Side-chain replacements in a nanobody against an archaeal DUF3227 protein

The target is a DUF3227 domain-containing protein from a Desulfurococcaceae archaeon.

Target sequence: MISRSSRVDKDELISYVRSYSLRVMPGLLNILNKVFIARFGTDMVALFLNDSKKVYETLLSLYGNEDTVTLIMSYLLIKPMLIRLGRLDLVDKALTLAMKNPEGFREMLRSLNVDL

Starting nanobody, numbered sequentially along the chain: QVKLEESGGGLVQAGGSLRLSCAASGSLSSLLVVGWFRQAPGKEREFVADITIRGGSTYYADSVKGRFTIYRDNYKNTVYLQMNSLKPEDTAVYYCNADDDSNSADYWGQGTQVTVSS

Backbone model:
Amino acid sequence: MISRSSRVDKDELISYVRSYSLRVMPGLLNILNKVFIARFGTDMVALFLNDSKKVYETLLSLYGNEDTVTLIMSYLLIKPMLIRLGRLDLVDKALTLAMKNPEGFREMLRSLNVDL
Amino acid sequence: QVKLEESGGGLVQAGGSLRLSCAASGSLSSLLVVGWFRQAPGKEREFVADITIRGGSTYYADSVKGRFTIYRDNYKNTVYLQMNSLKPEDTAVYYCNADDDSNSADYWGQGTQVTVSS
């Protein structure tokens, strides 16, 4: 069965993104995860796959600058995720969906065989 | 390096008010967020409220919404927690915490005791 062998486990994807982003920007990821855990009981990476709009809104409240938030989401969340999925061609689309259309973002992940 | 010193704790009757202060040894302007946590005897530490330094945006735990107000005074490098309509359940050691994303560090105060009697 093709779908079982090609399915991407949600927890594995979260772990991959955490590890990747911790290696690239460990200080920033640790501080942001602390803020998200304090407010929501879950870190930024895990919340991102469940509610990407809440991550966007929280980052916007912290930085007050959409360009800064877009950069953070792109480098710490979207790009590592799409590297794991083999679809770096989708960065701009995924970023737009994650910020403005969270249900569309989740539908895109399902089309990439992510088991949400 | 930033040091945080809490003050303003004490004993207060239920329904009363108290204002906690968190004074920073350096400029607040370099910090991402400053907030308050509390720990009651026999319980885990829990989030109370925070304020983002750049925009002044505030966030509150559900248990304190409408009763507590967090605000800052940049001239004094101090963040305040105004606590109104206090309940015995608010009894805890209150800790100030600040996150500095530019230095990848966070800082904790030593804590201040708040005791609310019936």

All structures and effects on binding described here are a computer model's estimates, and none has been measured.

The first variant changes the nanobody's leucine 32 to valine and threonine 52 to isoleucine, and it badly underperforms in silico. In the parent sequence, Leu32 of CDR1 rests against the target's Leu62 and Tyr63, while Thr52 of CDR2 touches Ser61 and Leu62 and hydrogen bonds to the Ser61 backbone. The variant has no reliably modelled binding position. Valine shortens the reach and isoleucine removes a hydroxyl, so either could be responsible.

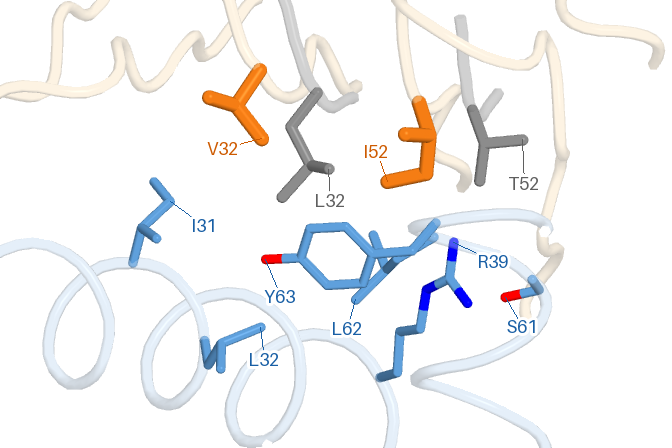
Leucine 32 to valine and threonine 52 to isoleucine, with old side chains in gray, new ones in orange, and target residues including Ser61, Leu62 and Tyr63 in blue. The close-ups each come from a single predicted structure, whose polar contacts are dashed; some don't hold up in repeat predictions, and the text doesn't count them.

Changing aspartate 100 to leucine in CDR3 is predicted to impair binding severely. Asp100 only grazes the target's Ile31, yet without it the model cannot place the nanobody with confidence. The contacts do not explain this; the aspartate may help shape the loop.

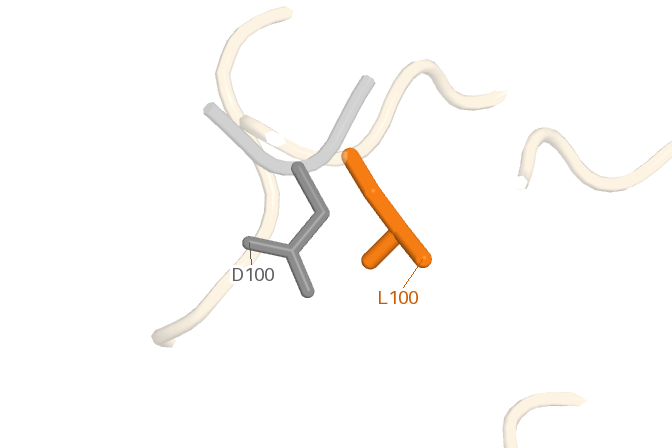
Aspartate 100 to leucine, with no target residue near enough to be drawn.

With asparagine 97 changed to leucine, predicted affinity falls sharply. Asn97, at the base of CDR3, hydrogen bonds to the target's Lys34, and the variant yields no dependable complex. Leucine is similar in size but nonpolar, and may sit poorly beside the lysine's charged tip or disturb the loop.

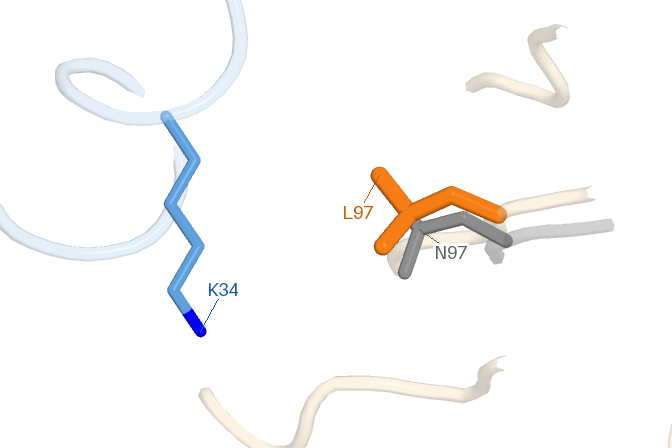
Asparagine 97 to leucine, beside the target's Lys34.

A variant combining threonine 52 to aspartate with aspartate 101 to asparagine is expected to be a much weaker binder. Its placement is uncertain, leaving in doubt the parent's hydrogen bonds from Thr52 to the target's Ser61 backbone and from Asp101 in CDR3 to the target's Tyr63. A carboxylate at 52 could be repelled by backbone carbonyls, but the two replacements cannot be judged separately.

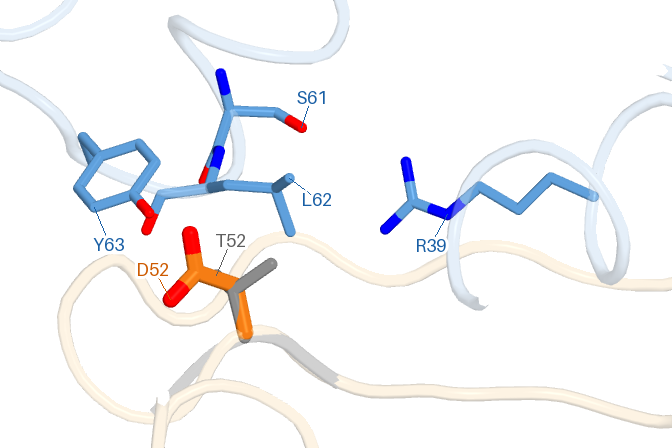
Threonine 52 to aspartate, overlaid on the parent's pose near the target's Arg39, Ser61, Leu62 and Tyr63.

Replacing tyrosine 59 with arginine in CDR2 causes a steep drop in predicted affinity. The tyrosine lies against the target's Arg39 and Phe40, whereas the variant finds no convincing arrangement. An aromatic ring suits both neighbours, and arginine probably loses that fit while bringing a positive charge close to Arg39.

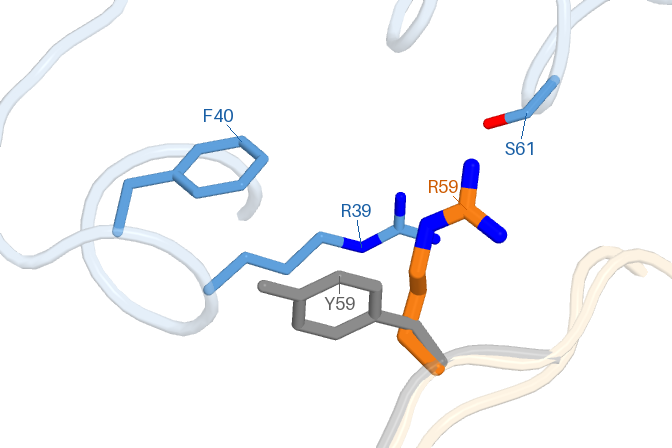
Tyrosine 59 to arginine, overlaid on the parent's pose beside the target's Arg39, Phe40 and Ser61.

Serine 104 to alanine together with aspartate 106 to glutamate, both in CDR3, outperforms the parent in silico. Alanine lies against the target's Gly27 as serine did, and glutamate keeps the aspartate's packing and salt bridge with the target's Lys34. With the same partners before and after, the cause is unclear, though a methyl group may suit the bare helix surface at a glycine. This variant becomes the parent sequence.

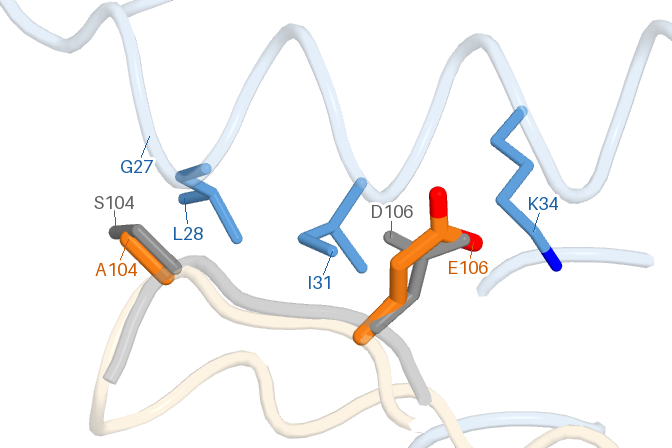
Serine 104 to alanine and aspartate 106 to glutamate, with the target's Gly27, Leu28, Ile31 and Lys34.

Pairing threonine 52 to isoleucine with tyrosine 59 to leucine is predicted to weaken binding greatly. In the parent, Thr52 hydrogen bonds to the backbone of the target's Ser61, and Tyr59 now does the same at Arg39 while packing on Arg39 and Phe40. Neither new side chain can hydrogen bond, which may be why no trustworthy complex emerges. Both variants containing Ile52 have fared poorly, but each carries another replacement.

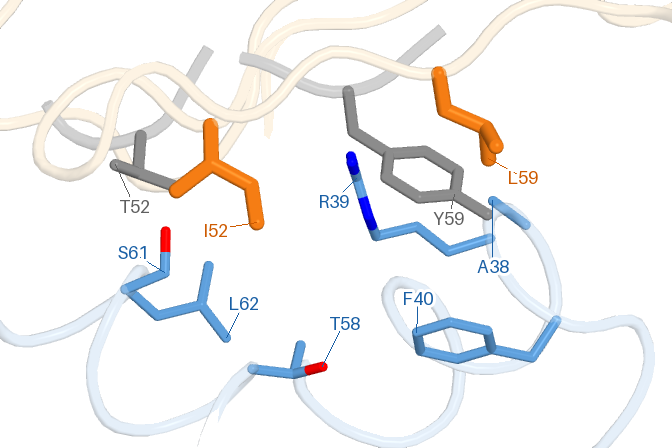
Threonine 52 to isoleucine and tyrosine 59 to leucine, near the target's Arg39, Phe40, Ser61 and Leu62.

Predicted affinity rises when aspartate 99 in CDR3 changes to glutamate. Asp99 packs on the target's Ile31 and Lys34 and forms a salt bridge with the lysine. Glu99 lies along Lys34 and Val35 without that bridge, and the hydrogen bonds from the nanobody's Asn97 to Lys34 and Tyr59 to the Arg39 backbone also disappear. A gain despite these losses suggests that a longer side chain's fit matters more here than charge pairing, and that the Asn97 bond is dispensable. Glu99 is carried forward.

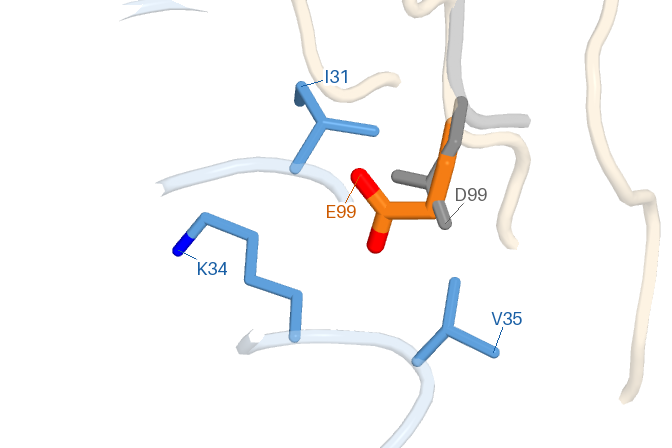
Aspartate 99 to glutamate, against the target's Ile31, Lys34 and Val35.

Arginine 54 to tyrosine, in CDR2, leaves predicted binding about the same. In this parent the arginine only brushes the target's Leu62 and Tyr63, while tyrosine settles against Tyr63 and Gly64, where the helix gives way to a loop. Added contact at this edge seems to be worth little, and Arg54 stays.

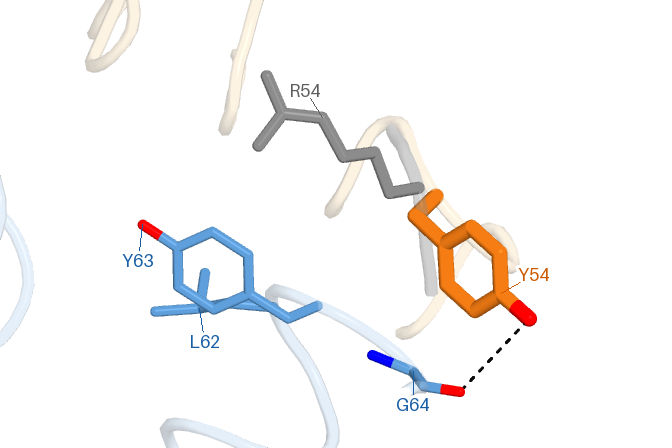
Arginine 54 to tyrosine, near the target's Leu62, Tyr63 and Gly64.

The variant with aspartate 101 to serine and glutamate 106 to serine performs on a par with the parent in silico. Ser101 preserves the hydrogen bond to the target's Tyr63, Ser106 trades the salt bridge and packing at Lys34 for a hydrogen bond, and the nanobody's Tyr59 regains its bond to the Arg39 backbone. Neutral hydrogen-bonding groups can apparently stand in for both charges. The parent is retained.

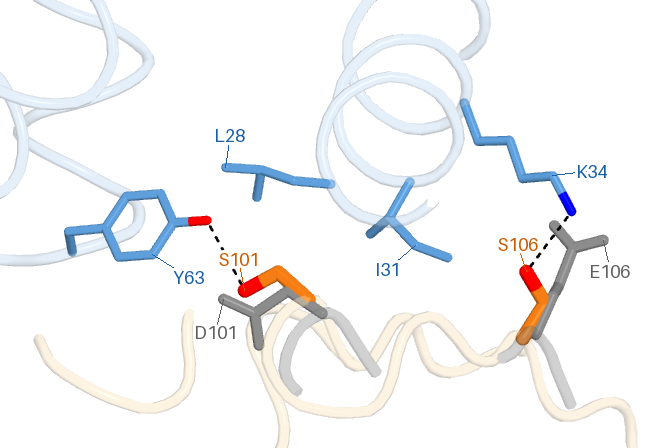
Aspartate 101 to serine and glutamate 106 to serine, with the target's Ile31, Lys34 and Tyr63.

Aspartate 50 to threonine combined with aspartate 101 to isoleucine is expected to give a far weaker binder. Asp50 in CDR2 forms a salt bridge with the target's Arg39, and Asp101 hydrogen bonds to the target's Tyr63. Threonine lacks the charge for the former and isoleucine the polar group for the latter. The model offers no credible placement, and either loss might account for that.

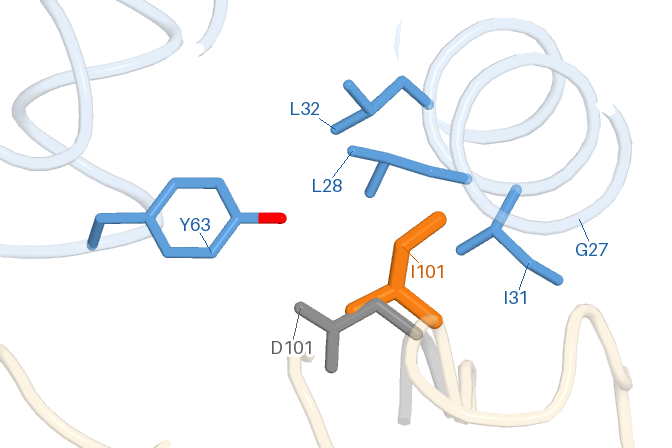
Aspartate 101 to isoleucine, overlaid on the parent's pose among the target's Gly27, Leu28, Ile31, Leu32 and Tyr63.

Predicted affinity holds steady with alanine 104 changed to leucine and glutamate 106 to serine. Leucine touches the target's Gly27 just as alanine does, and Ser106 again offers Lys34 a hydrogen bond in place of a salt bridge. Position 104 seems to have room for a larger side chain, but the bulk finds no new partner. Neither replacement is kept.

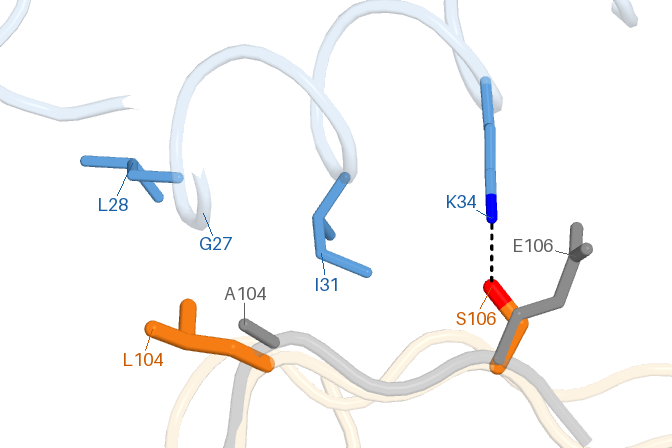
Alanine 104 to leucine and glutamate 106 to serine, with the target's Gly27, Leu28, Ile31 and Lys34.

Changing glycine 55 to valine and glutamate 99 to leucine is predicted to improve binding. In CDR2, Gly55 hardly meets the target's Ser61, Leu62 and Gly64, whereas valine packs on Ser61, as the nanobody's Ser57 now does too. Leu99 lies against the target's Ile31 and Lys34, where glutamate met Lys34 and Val35. Leucine plausibly suits the isoleucine and the hydrocarbon stem of the lysine, though the gain could come from either site. Both replacements enter the parent sequence.

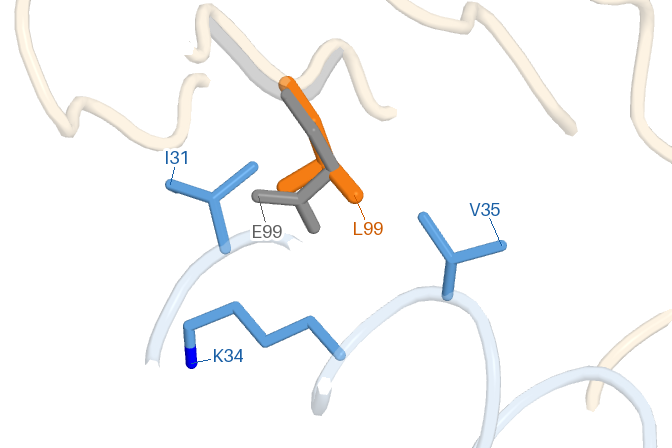
Glutamate 99 to leucine, beside the target's Ile31, Lys34 and Val35.

Threonine 52 to serine has no clear effect on predicted binding. Serine keeps the hydrogen bond to the backbone of the target's Ser61, adds one to that of Leu62, and packs on Leu62 but no longer on Ser61. Nearby, the nanobody's Val55 reaches Tyr63, and its Ser57 swaps packing on Ser61 for a bond to that residue's backbone. The hydroxyl thus appears more important than the methyl group. Thr52 remains.

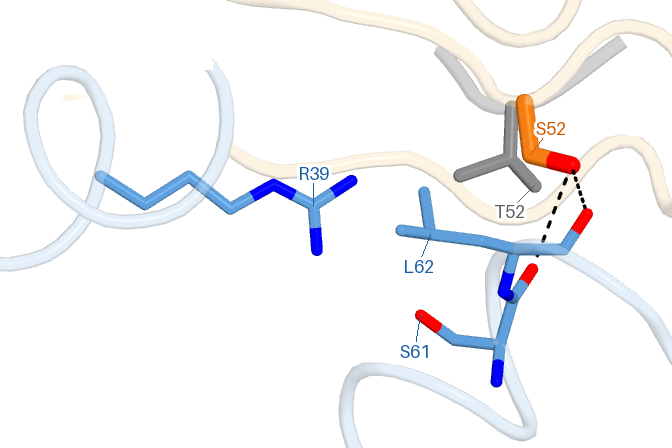
Threonine 52 to serine, near the target's Arg39, Ser61 and Leu62.

A variant carrying serine 57 to glutamine and aspartate 101 to tyrosine underperforms in silico. Gln57 keeps the packing on the target's Ser61 and adds a hydrogen bond to it, and the nanobody's Arg54 gains one to the Tyr63 backbone. However, Asp101 both packs on and hydrogen bonds to Tyr63, while Tyr101 makes no lasting contact with the target. That loss is the likelier cause, although it is not tested alone.

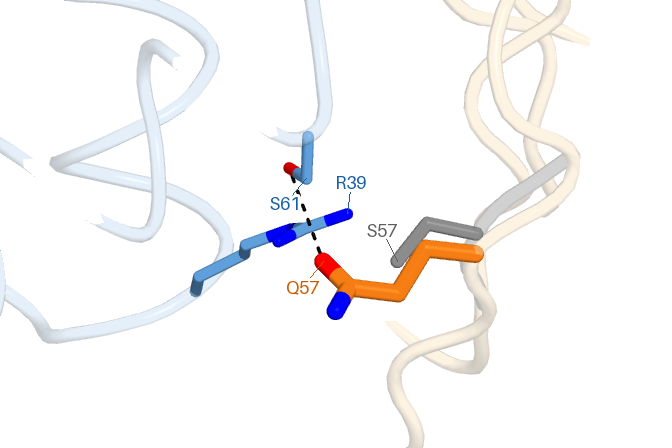
Serine 57 to glutamine, with the target's Arg39 and Ser61.

With valine 33 in CDR1 changed to arginine, the nanobody is expected to bind about as well as before. Valine skims the target's Val35 and Leu62, and arginine extends toward Lys34 and Ala38 as well without engaging any of them firmly. The position seems to tolerate length and charge without benefiting, so valine is kept.

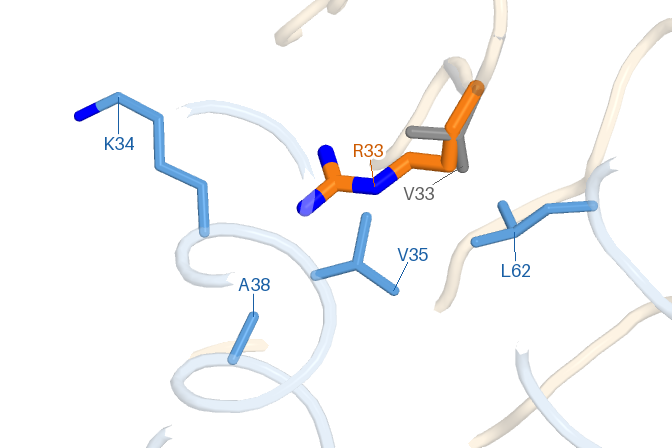
Valine 33 to arginine, near the target's Lys34, Val35, Ala38 and Leu62.

Predicted affinity falls when leucine 32 changes to phenylalanine and glutamate 106 to tyrosine. Phe32 adds the target's Ile31 to the existing contacts with Leu62 and Tyr63. Tyr106 still packs on Lys34 but exchanges the salt bridge for a hydrogen bond to its backbone. In CDR2, Thr52 and Val55 stop packing on the target's Ser61, while Val55 meets Tyr63 and Ser57 bonds to the Ser61 backbone. Since the variants with Ser106 manage without the salt bridge, the bulk of one or both rings may be shifting the fit.

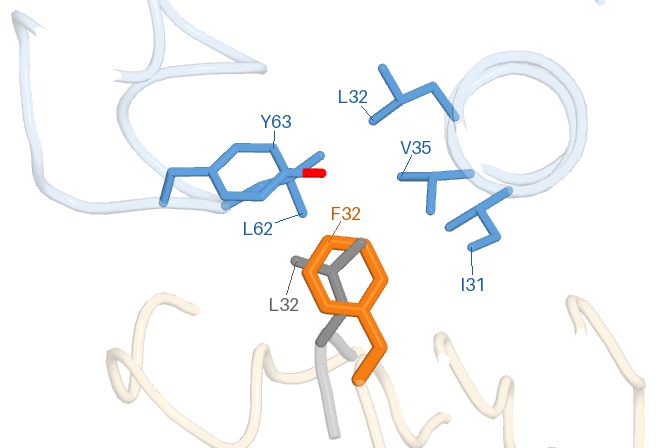
Leucine 32 to phenylalanine, among the target's Ile31, Leu32, Val35, Leu62 and Tyr63.

Serine 57 to aspartate makes little difference in silico. Both side chains rest against the target's Ser61, and the added negative charge finds no partner. Ser57 stays in the parent sequence.

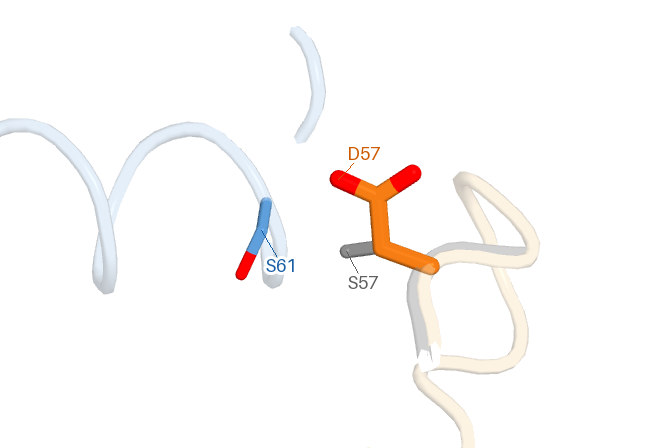
Serine 57 to aspartate, next to the target's Ser61.

Returning glutamate 106 to aspartate leaves predicted affinity essentially unchanged, and the glutamate is retained. Either acid packs on the target's Lys34 and forms a salt bridge with it. This suggests that the earlier gain from Ala104 with Glu106 owed more to the alanine, although positions 55 and 99 have changed since then.

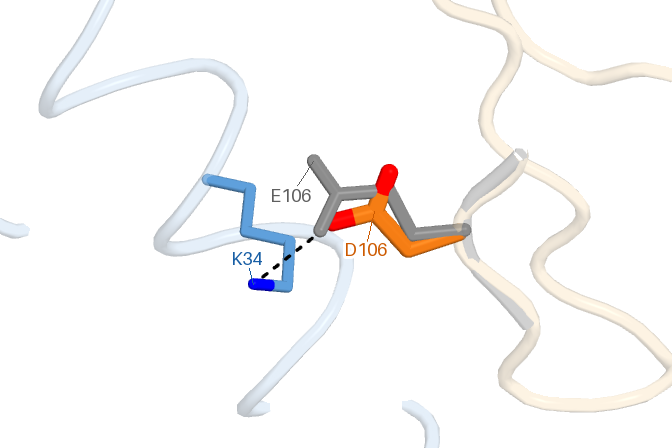
Glutamate 106 to aspartate, beside the target's Lys34.

The best design overall carries glycine 55 to valine, aspartate 99 to leucine, serine 104 to alanine and aspartate 106 to glutamate. It is expected to be a much stronger binder than the starting nanobody, and its interface is modelled with confidence.

Its sequence is: QVKLEESGGGLVQAGGSLRLSCAASGSLSSLLVVGWFRQAPGKEREFVADITIRVGSTYYADSVKGRFTIYRDNYKNTVYLQMNSLKPEDTAVYYCNALDDSNAAEYWGQGTQVTVSS

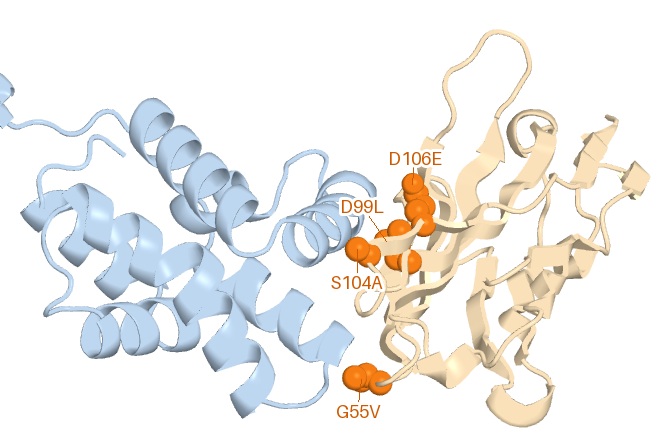
The whole final complex, with the target in pale blue, the nanobody in pale orange and side chains that differ from the start as orange spheres.

Against this target, the predictions favor nonpolar packing along the helix that runs through Gly27, Ile31 and Lys34. On the nanobody, that means alanine at 104, where leucine is also tolerated, and leucine or glutamate at 99 in preference to aspartate. Position 106 can serve the target's Lys34 with either acid or with serine. The framework's Phe37 and Phe47, never varied, cover the target's Ala38.

Around the target's Arg39 and Phe40, the predictions favor keeping the nanobody's Asp50 for its salt bridge and Tyr59 for its ring and hydroxyl. At the target's Ser61, Leu62 and Tyr63, they favor leucine at 32, a small hydroxyl-bearing residue at 52, valine at 55 and a short hydrogen-bonding side chain such as aspartate or serine at 101. Positions 33, 54 and 57 accept some change without predicted benefit.

The clearest replacements to avoid are arginine at 59 and leucine at 97 or 100, each predicted to be very damaging alone. Isoleucine or aspartate at 52, bulky residues at 101 and aromatic rings at 32 and 106 are also suspect, though they appear only in pairs. Extra contacts do not by themselves raise predicted affinity, and a residue that hardly touches the target may still be needed.